Mutating a Minibinder Against a Cytochrome c Domain-Containing Protein

The target was a cytochrome c domain-containing protein.

Target sequence: MQLPAEAVAATVLIEVVRISALPTRRGVPYPGPVVAHWAGSEADAALVLIESLPGSEQHRCGFSPGWSIRAYGDSLDLALFEAAFCFTCHEVRMQGPAVPPALATQFFDPGALSAQTLLSLFRKAAP

Starting binder: QEVTVKIFIYDDGKSPEKKLDAKAEETAEKIIVNFEFEGKTVTLTLPPDSKNVAAVSREELLKQ

In silico complex, binder last:
Amino acid sequence: MQLPAEAVAATVLIEVVRISALPTRRGVPYPGPVVAHWAGSEADAALVLIESLPGSEQHRCGFSPGWSIRAYGDSLDLALFEAAFCFTCHEVRMQGPAVPPALATQFFDPGALSAQTLLSLFRKAAP
Amino acid sequence: QEVTVKIFIYDDGKSPEKKLDAKAEETAEKIIVNFEFEGKTVTLTLPPDSKNVAAVSREELLKQ
């Protein structure tokens, strides 16, 4: 999976959100409690894991994300990007000022070890 | 050696509301940060490979 390289390099903090609903409009953060905070080397490891997700073909699915991550640099005012993960749809949707349109919707192979590892991390954050 | 650590402070279940820089003592085995927070001296211990960034719960800090 591809992440915005400059945003990845600038990230120092990741928040994990257990998504409770879809946002009311495009660009609004996904609602839900923040269930984990991955800082510094933990943020780097999480982004490496996400980038290691194997791509898969597009398909139709009712996007129903369970978790998102919000990535922050030096400023807490605005996330660099948010990535919402639908493990039912094998789909990631990204939004935010650092996200080019070409990267905004991507599909991943849910059978890969990296996908299972990421799902395990999300489930640990929100049992 | 003396290093600077960036600390994000959050309430449980919420985004961080506060970011601060604190001076810390780095050894081969750990980074020890002591700072004043809401009238208390609090201590954090980080791994030396933490990249000098921590996110910490306000509730956990106040338990010290």

All complexes described here were modelled, and all binding outcomes are predictions drawn from them rather than measurements.

Round 1. The first mutations were K18→W/V53→T, both in binder strands. K18 had grazed target L76, and V53 had rested against target G40. Of the two, the starting design and the variant, the better predicted binder was the variant, which became the reference. T53 touched target A39 as well as G40, while W18 made no lasting contact and binder P16 lost touch with target L76. Threonine, branched like valine, may have fitted this patch of small residues more closely, though its effect was not isolated.

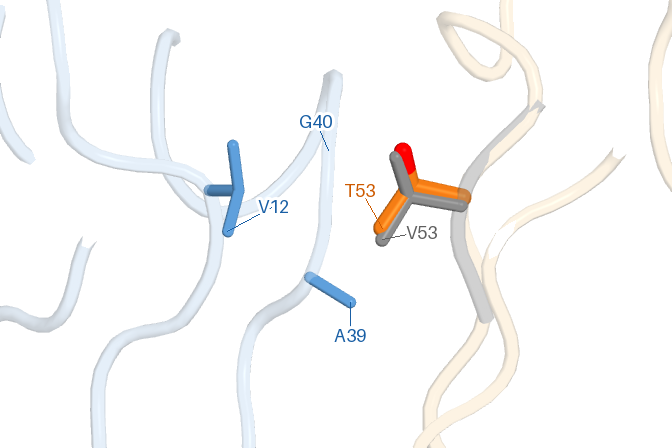
V53→T beside target V12, A39 and G40, with the old side chain gray, the new one orange and target residues blue, as in all the close-ups. Only one of the repeated predictions is pictured each time, with dashes for its possible hydrogen bonds; the text counts only contacts that most of the models share.

Round 2. Next came Y10→Q/K19→M. Binder Y10 had lain against target H37, and K19 had hydrogen-bonded to the backbone of target D74. Put simply, the pair was predicted to make the binder stick far less tightly. No reliable complex emerged. Glutamine lacks a ring to lay against histidine and methionine lacks lysine's hydrogen-bond donor, so either change could have been responsible.

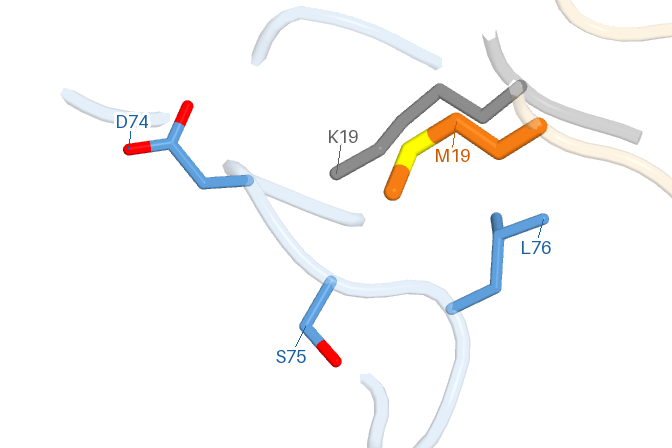
K19→M with target D74, S75 and L76.

Round 3. Y10→H/P16→R altered the binder's Y10, which met target H37, and its loop residue P16, which met target L13 and H37. The model indicated a greatly weakened interface and could not place the variant with confidence. Histidine is smaller and more polar than tyrosine, and a long, charged arginine may have been hard to accommodate in proline's place.

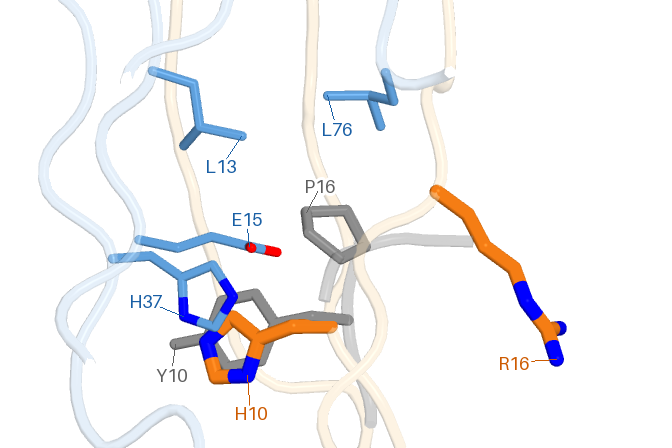
P16→R and Y10→H with target L13, E15, H37 and L76.

Round 4. In F8→D/A55→K, binder F8 had nestled among target V12, L13 and L76, and A55 had brushed target L13, H37 and A39. Versus the reference, the variant was predicted to bind far worse. Its position on the target was uncertain. Both mutations brought charge to a largely nonpolar surface, where shedding water would probably be costly.

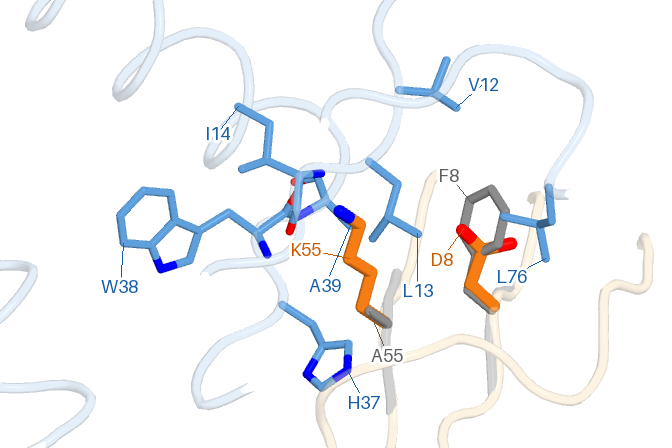
F8→D and A55→K, with the variant laid onto the earlier design's pose, near target V12, L13, H37, A39 and L76.

Round 5. F8→L/K19→N replaced the binder's ring against target V12, L13 and L76 and its lysine bonded to the target D74 backbone. The variant was expected to bind much less tightly than the reference. The binder settled differently, with L8 touching only target L76, while N19 kept the backbone bond and also met L76. Despite some new contacts elsewhere, binder K6 lost its salt bridge to target D74, and binder G13 its backbone bond to target V34. Leucine may have been too small to hold the original arrangement.

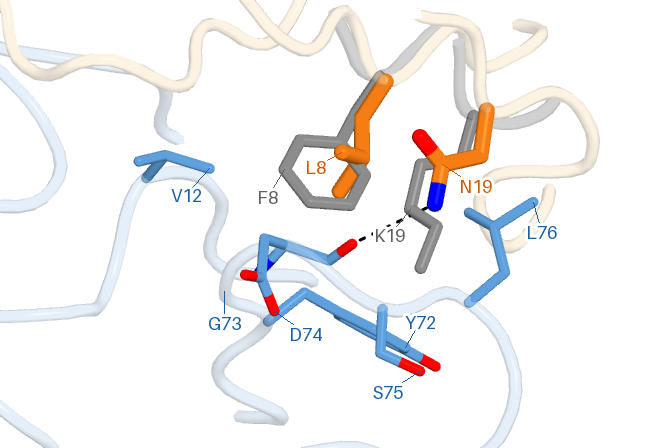
F8→L and K19→N, with the old binder laid onto the new pose, near target V12, D74, S75 and L76.

Round 6. K14→G/S15→W changed neighbours in a binder loop, where K14 had made a backbone hydrogen bond to target H37 and S15 a hydrogen bond to target E15. The prediction was severely impaired binding. With no dependable complex to inspect, the cause was open: glycine may have loosened the loop, or tryptophan may have been too bulky to replace serine.

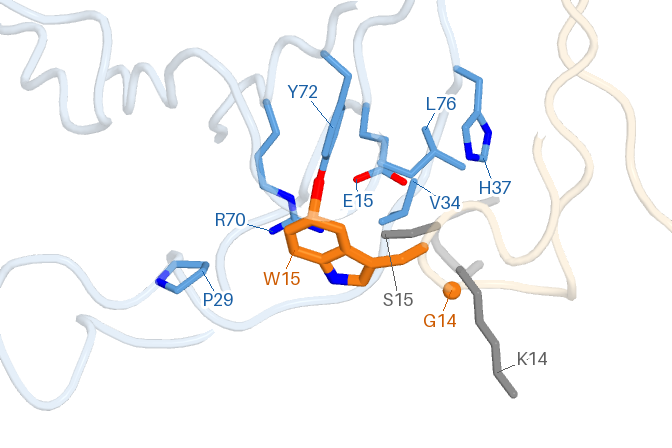
S15→W and K14→G with target E15, V34, H37, Y72 and L76.

Round 7. F8→P/K14→H exchanged the binder residues that met target V12, L13 and L76 and bonded through the backbone to target H37, respectively. Of the two designs, the reference was by far the better predicted binder. The variant found no convincing placement. Proline lacks a backbone NH and tends to disrupt strands, so it may have damaged the fold as well as removing the aromatic contact.

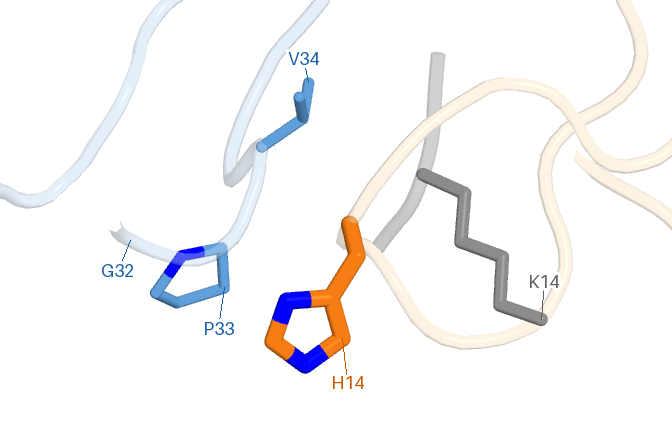
K14→H with target G32, P33 and V34.

Round 8. In Y10→Q/A54→Y, binder Y10 had leaned on target H37, and A54 had only skimmed target A39. Put simply, the modelled binder held the target far less tightly. Its orientation was unresolved. This echoed round 2, which also contained Q10, although the large tyrosine at binder position 54 could have caused trouble of its own.

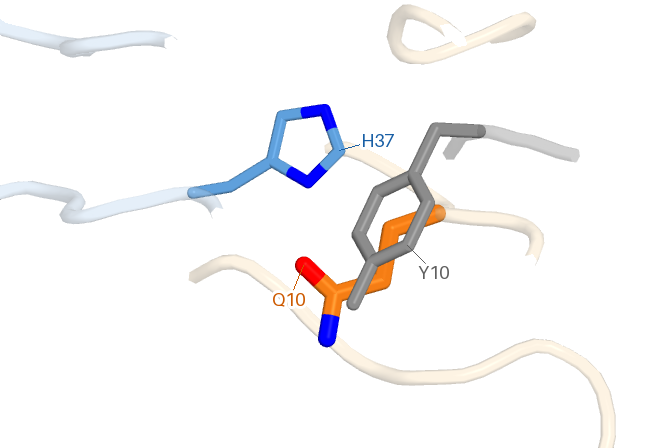
Y10→Q with target H37.

Round 9. Y10→V/G13→E replaced the binder's ring on target H37 and the loop glycine whose backbone paired with that of target V34. The model pointed to a much weaker interface and gave no trustworthy geometry. Valine offers little of a ring's flat surface, and glutamate may have disfavored a loop shape that glycine adopts easily.

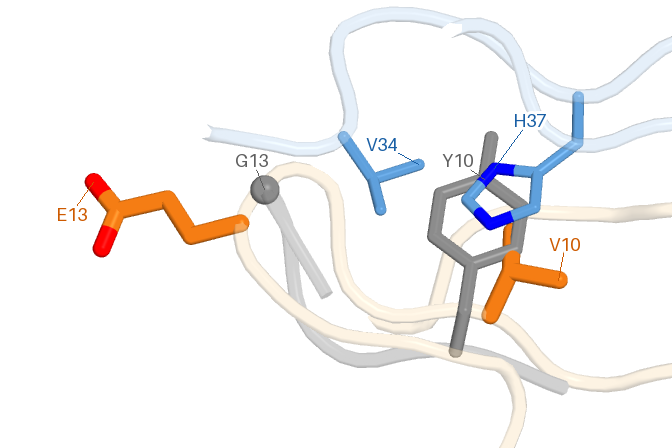
Y10→V and G13→E with target V34 and H37.

Round 10. G13→L/D49→Y involved separate binder loops, which had formed backbone hydrogen bonds to target V34 through G13 and to target S41 through D49. Versus the reference, predicted binding was far worse. No well-defined complex resulted. Glycine and aspartate both suit tight turns, and bulky hydrophobic replacements may have distorted either loop.

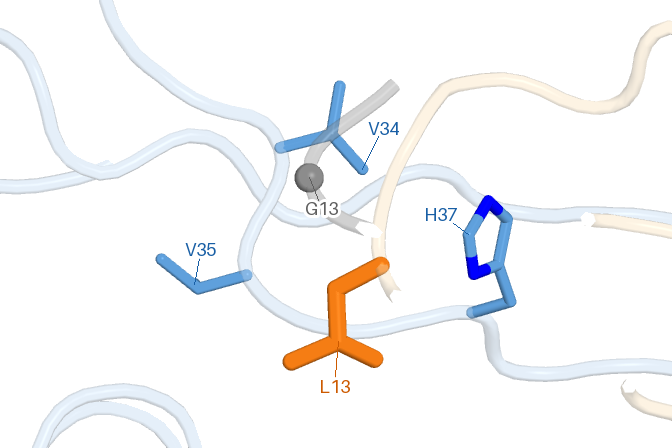
G13→L with target V34, V35 and H37.

Round 11. F8→Y/G13→E added a hydroxyl to the binder ring that sat among target V12, L13 and L76, and a side chain to the glycine paired with target V34. The variant was expected to bind far less tightly than the reference. It could not be positioned reliably. The hydroxyl may have been unwelcome among nonpolar groups, but E13, also present in round 9, was an equally plausible cause.

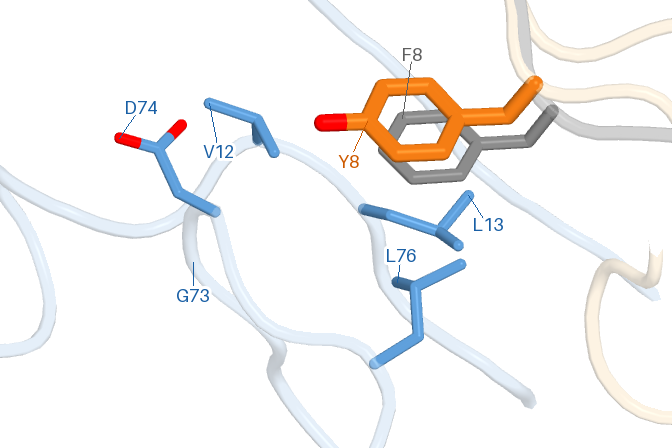
F8→Y with target V12, L13, G73, D74 and L76.

Round 12. T27→D/S57→D changed a binder loop residue and a binder strand residue, neither in regular contact with the target. The computed result was severely impaired binding, with no credible complex. The contacts did not explain this. Added negative charge, or aspartate's poor fit in a strand, might have contributed.

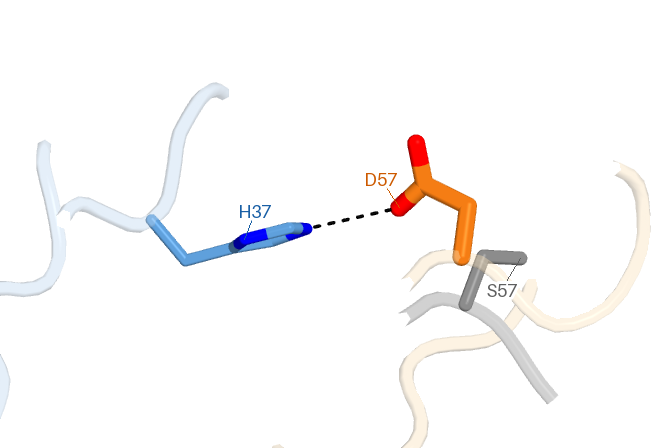
S57→D with target H37.

Round 13. In F8→Y/S15→F, binder F8 had contacted target V12, L13 and L76, and S15 had hydrogen-bonded to target E15. Of the two designs, the much better predicted binder was the reference. The variant's placement remained doubtful. A phenylalanine side chain cannot donate serine's hydrogen bond, and Y8 again carried a polar group into a nonpolar patch, so both were suspects.

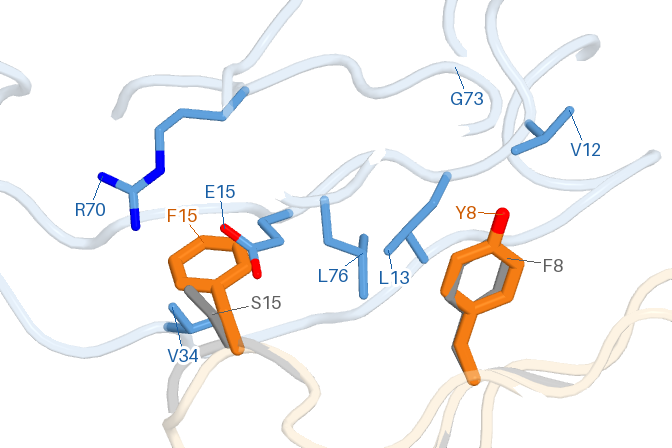
S15→F and F8→Y, with the variant laid onto the earlier design's pose, near target V12, L13, E15 and L76.

Round 14. K14→R/D49→S altered binder loop residues with backbone hydrogen bonds to target H37 and S41, respectively. Put simply, the pair was predicted to loosen binding greatly. R14 kept its bond, but S49 merely brushed target S41. Binder S50 also lost a backbone bond to S41, and binder T53 lost contact with target A39. The clustering of these losses suggested that D49 had helped shape its loop.

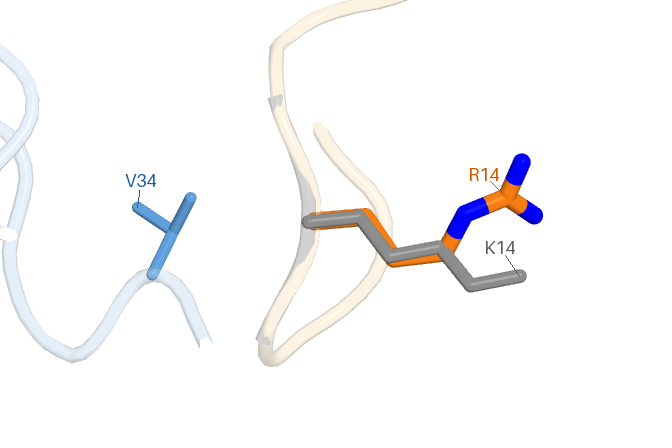
K14→R with target V34.

Round 15. F8→W/K19→R enlarged the binder's ring against target V12, L13 and L76 and its basic residue bonded to the target D74 backbone. The model indicated a greatly weakened interface. Both new residues preserved those contacts, although binder S50 lost its backbone bond to target S41. The larger side chains may have nudged the binder out of place, but the contacts hardly accounted for so large a decline.

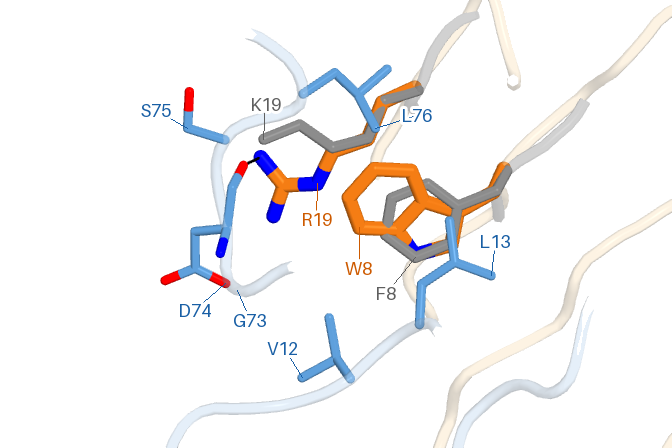
F8→W and K19→R with target V12, L13, D74 and L76.

Round 16. Y10→F/S15→H removed the hydroxyl from the binder ring on target H37 and replaced the serine bonded to target E15. Versus the reference, the variant was predicted to bind better, and it became the new reference. F10 still lay against H37. H15 kept the bond to E15, pressed against target E15, Y72 and L76, and added a hydrogen bond to the L76 backbone. Histidine probably suited this mixed surface as a compact ring with two polar nitrogens, which the tryptophan and phenylalanine tried earlier lacked. F10 may also have contributed.

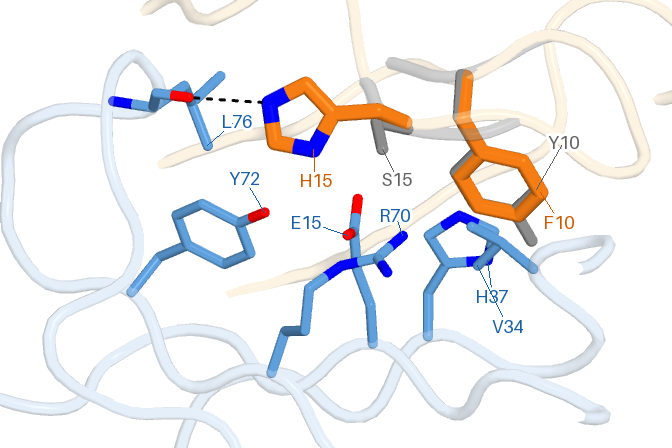
S15→H and Y10→F with target E15, H37, Y72 and L76.

Round 17. In G13→N/P16→A, binder G13 had paired its backbone with target V34, and P16 had rested on target L13, E15 and H37. The variant was expected to bind more tightly than the reference, and took its place. N13 retained the V34 bond, while A16 traded proline's contacts for a backbone hydrogen bond to target E15. Removing proline frees a backbone NH, which probably allowed that bond. Asparagine tolerates glycine-like turns better than glutamate or leucine, which may explain why the loop held.

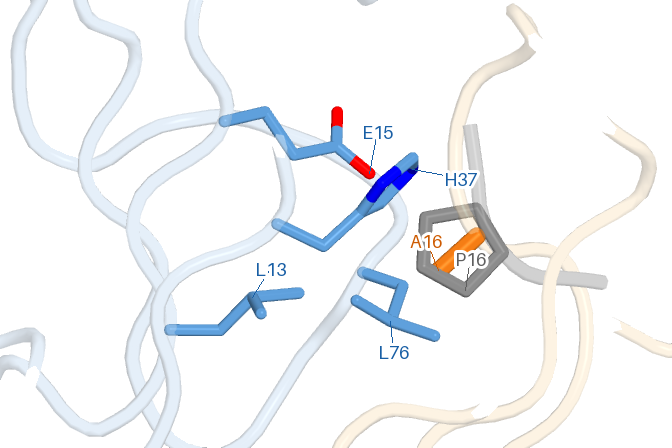
P16→A with target L13, E15, H37 and L76.

Round 18. F8→L/A16→Q changed the binder's contact with target V12, L13 and L76 and the alanine bonded to target E15. The prediction was severely impaired binding. The binder moved, leaving L8 only grazing target V12 and G73 to S75, and Q16 grazing target L76. Binder F10 and E17 found new contacts, but binder N13 and K14 lost their backbone bonds to target V34 and H37. As in round 5, leucine seemed unable to anchor the binder, though glutamine may also have crowded the loop.

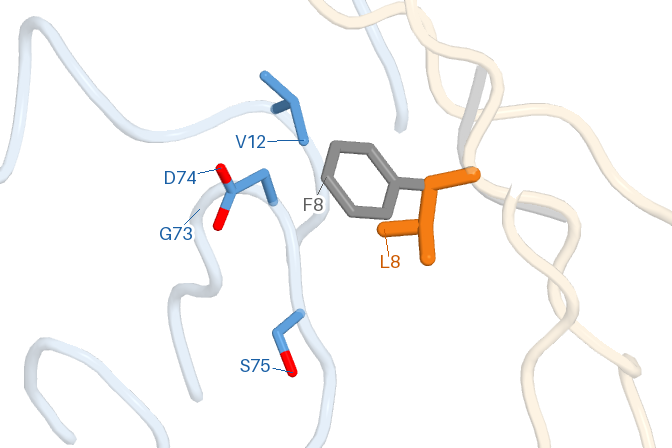
F8→L, with the old binder laid onto the new pose, near target V12, G73, D74 and S75.

Round 19. N13→G/K14→E changed the binder residues with backbone bonds to target V34 and H37. Of the two designs, neither was clearly the better predicted binder, and the reference was kept. Both bonds survived, even with the charge at binder position 14 reversed, presumably because they relied on the main chain. This hinted that A16 had mattered more than N13 in round 17, without isolating either.

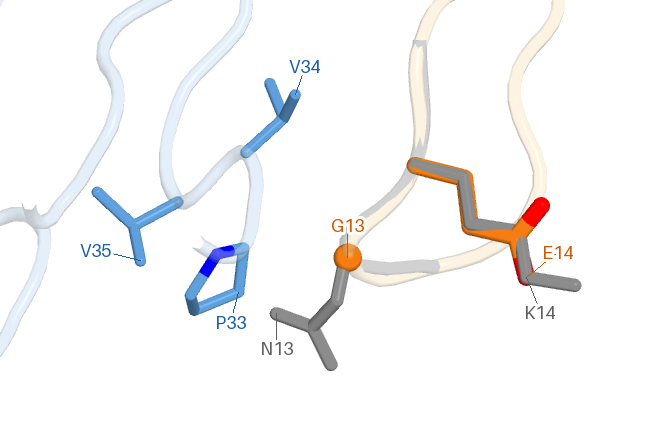
K14→E and N13→G with target P33, V34 and V35.

The best design was that of round 17, carrying Y10→F/G13→N/S15→H/P16→A/K18→W/V53→T. It had a confidently modelled interface and was predicted to bind far better than the starting design.

Final binder: QEVTVKIFIFDDNKHAEWKLDAKAEETAEKIIVNFEFEGKTVTLTLPPDSKNTAAVSREELLKQ

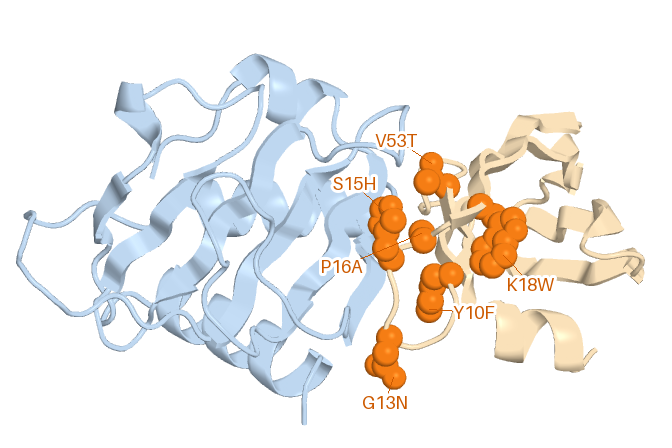
The whole final complex, with the target pale blue, the binder pale orange and side chains that differ from the start shown as orange spheres.

Because mutations always came in pairs, preferences at single positions remain inferences. The predictions favored phenylalanine at binder position 8, against target V12, L13 and L76, where every variant with a substitute fared much worse. At position 10 they favored phenylalanine or tyrosine against target H37.

In the binder loop that follows, they favored glycine or asparagine at 13 and an undisturbed backbone at 14, preserving the bonds to target V34 and H37. Histidine at 15 bonded to both target E15 and the L76 backbone, and a small alanine at 16 added a backbone bond to E15.

Around this core, the best design kept K6 and K19 at target D74, D49 at target S41, and K51 in a salt bridge with target D44. Small T53 and A55 lay against target A39 and G40 and against H37, respectively. The predictions argued against charge near the nonpolar patch, proline in the first strand, glutamate or leucine at 13, large hydrophobic rings at 15, long side chains at 16, replacing D49 or K19, and aspartates at 27 and 57 together.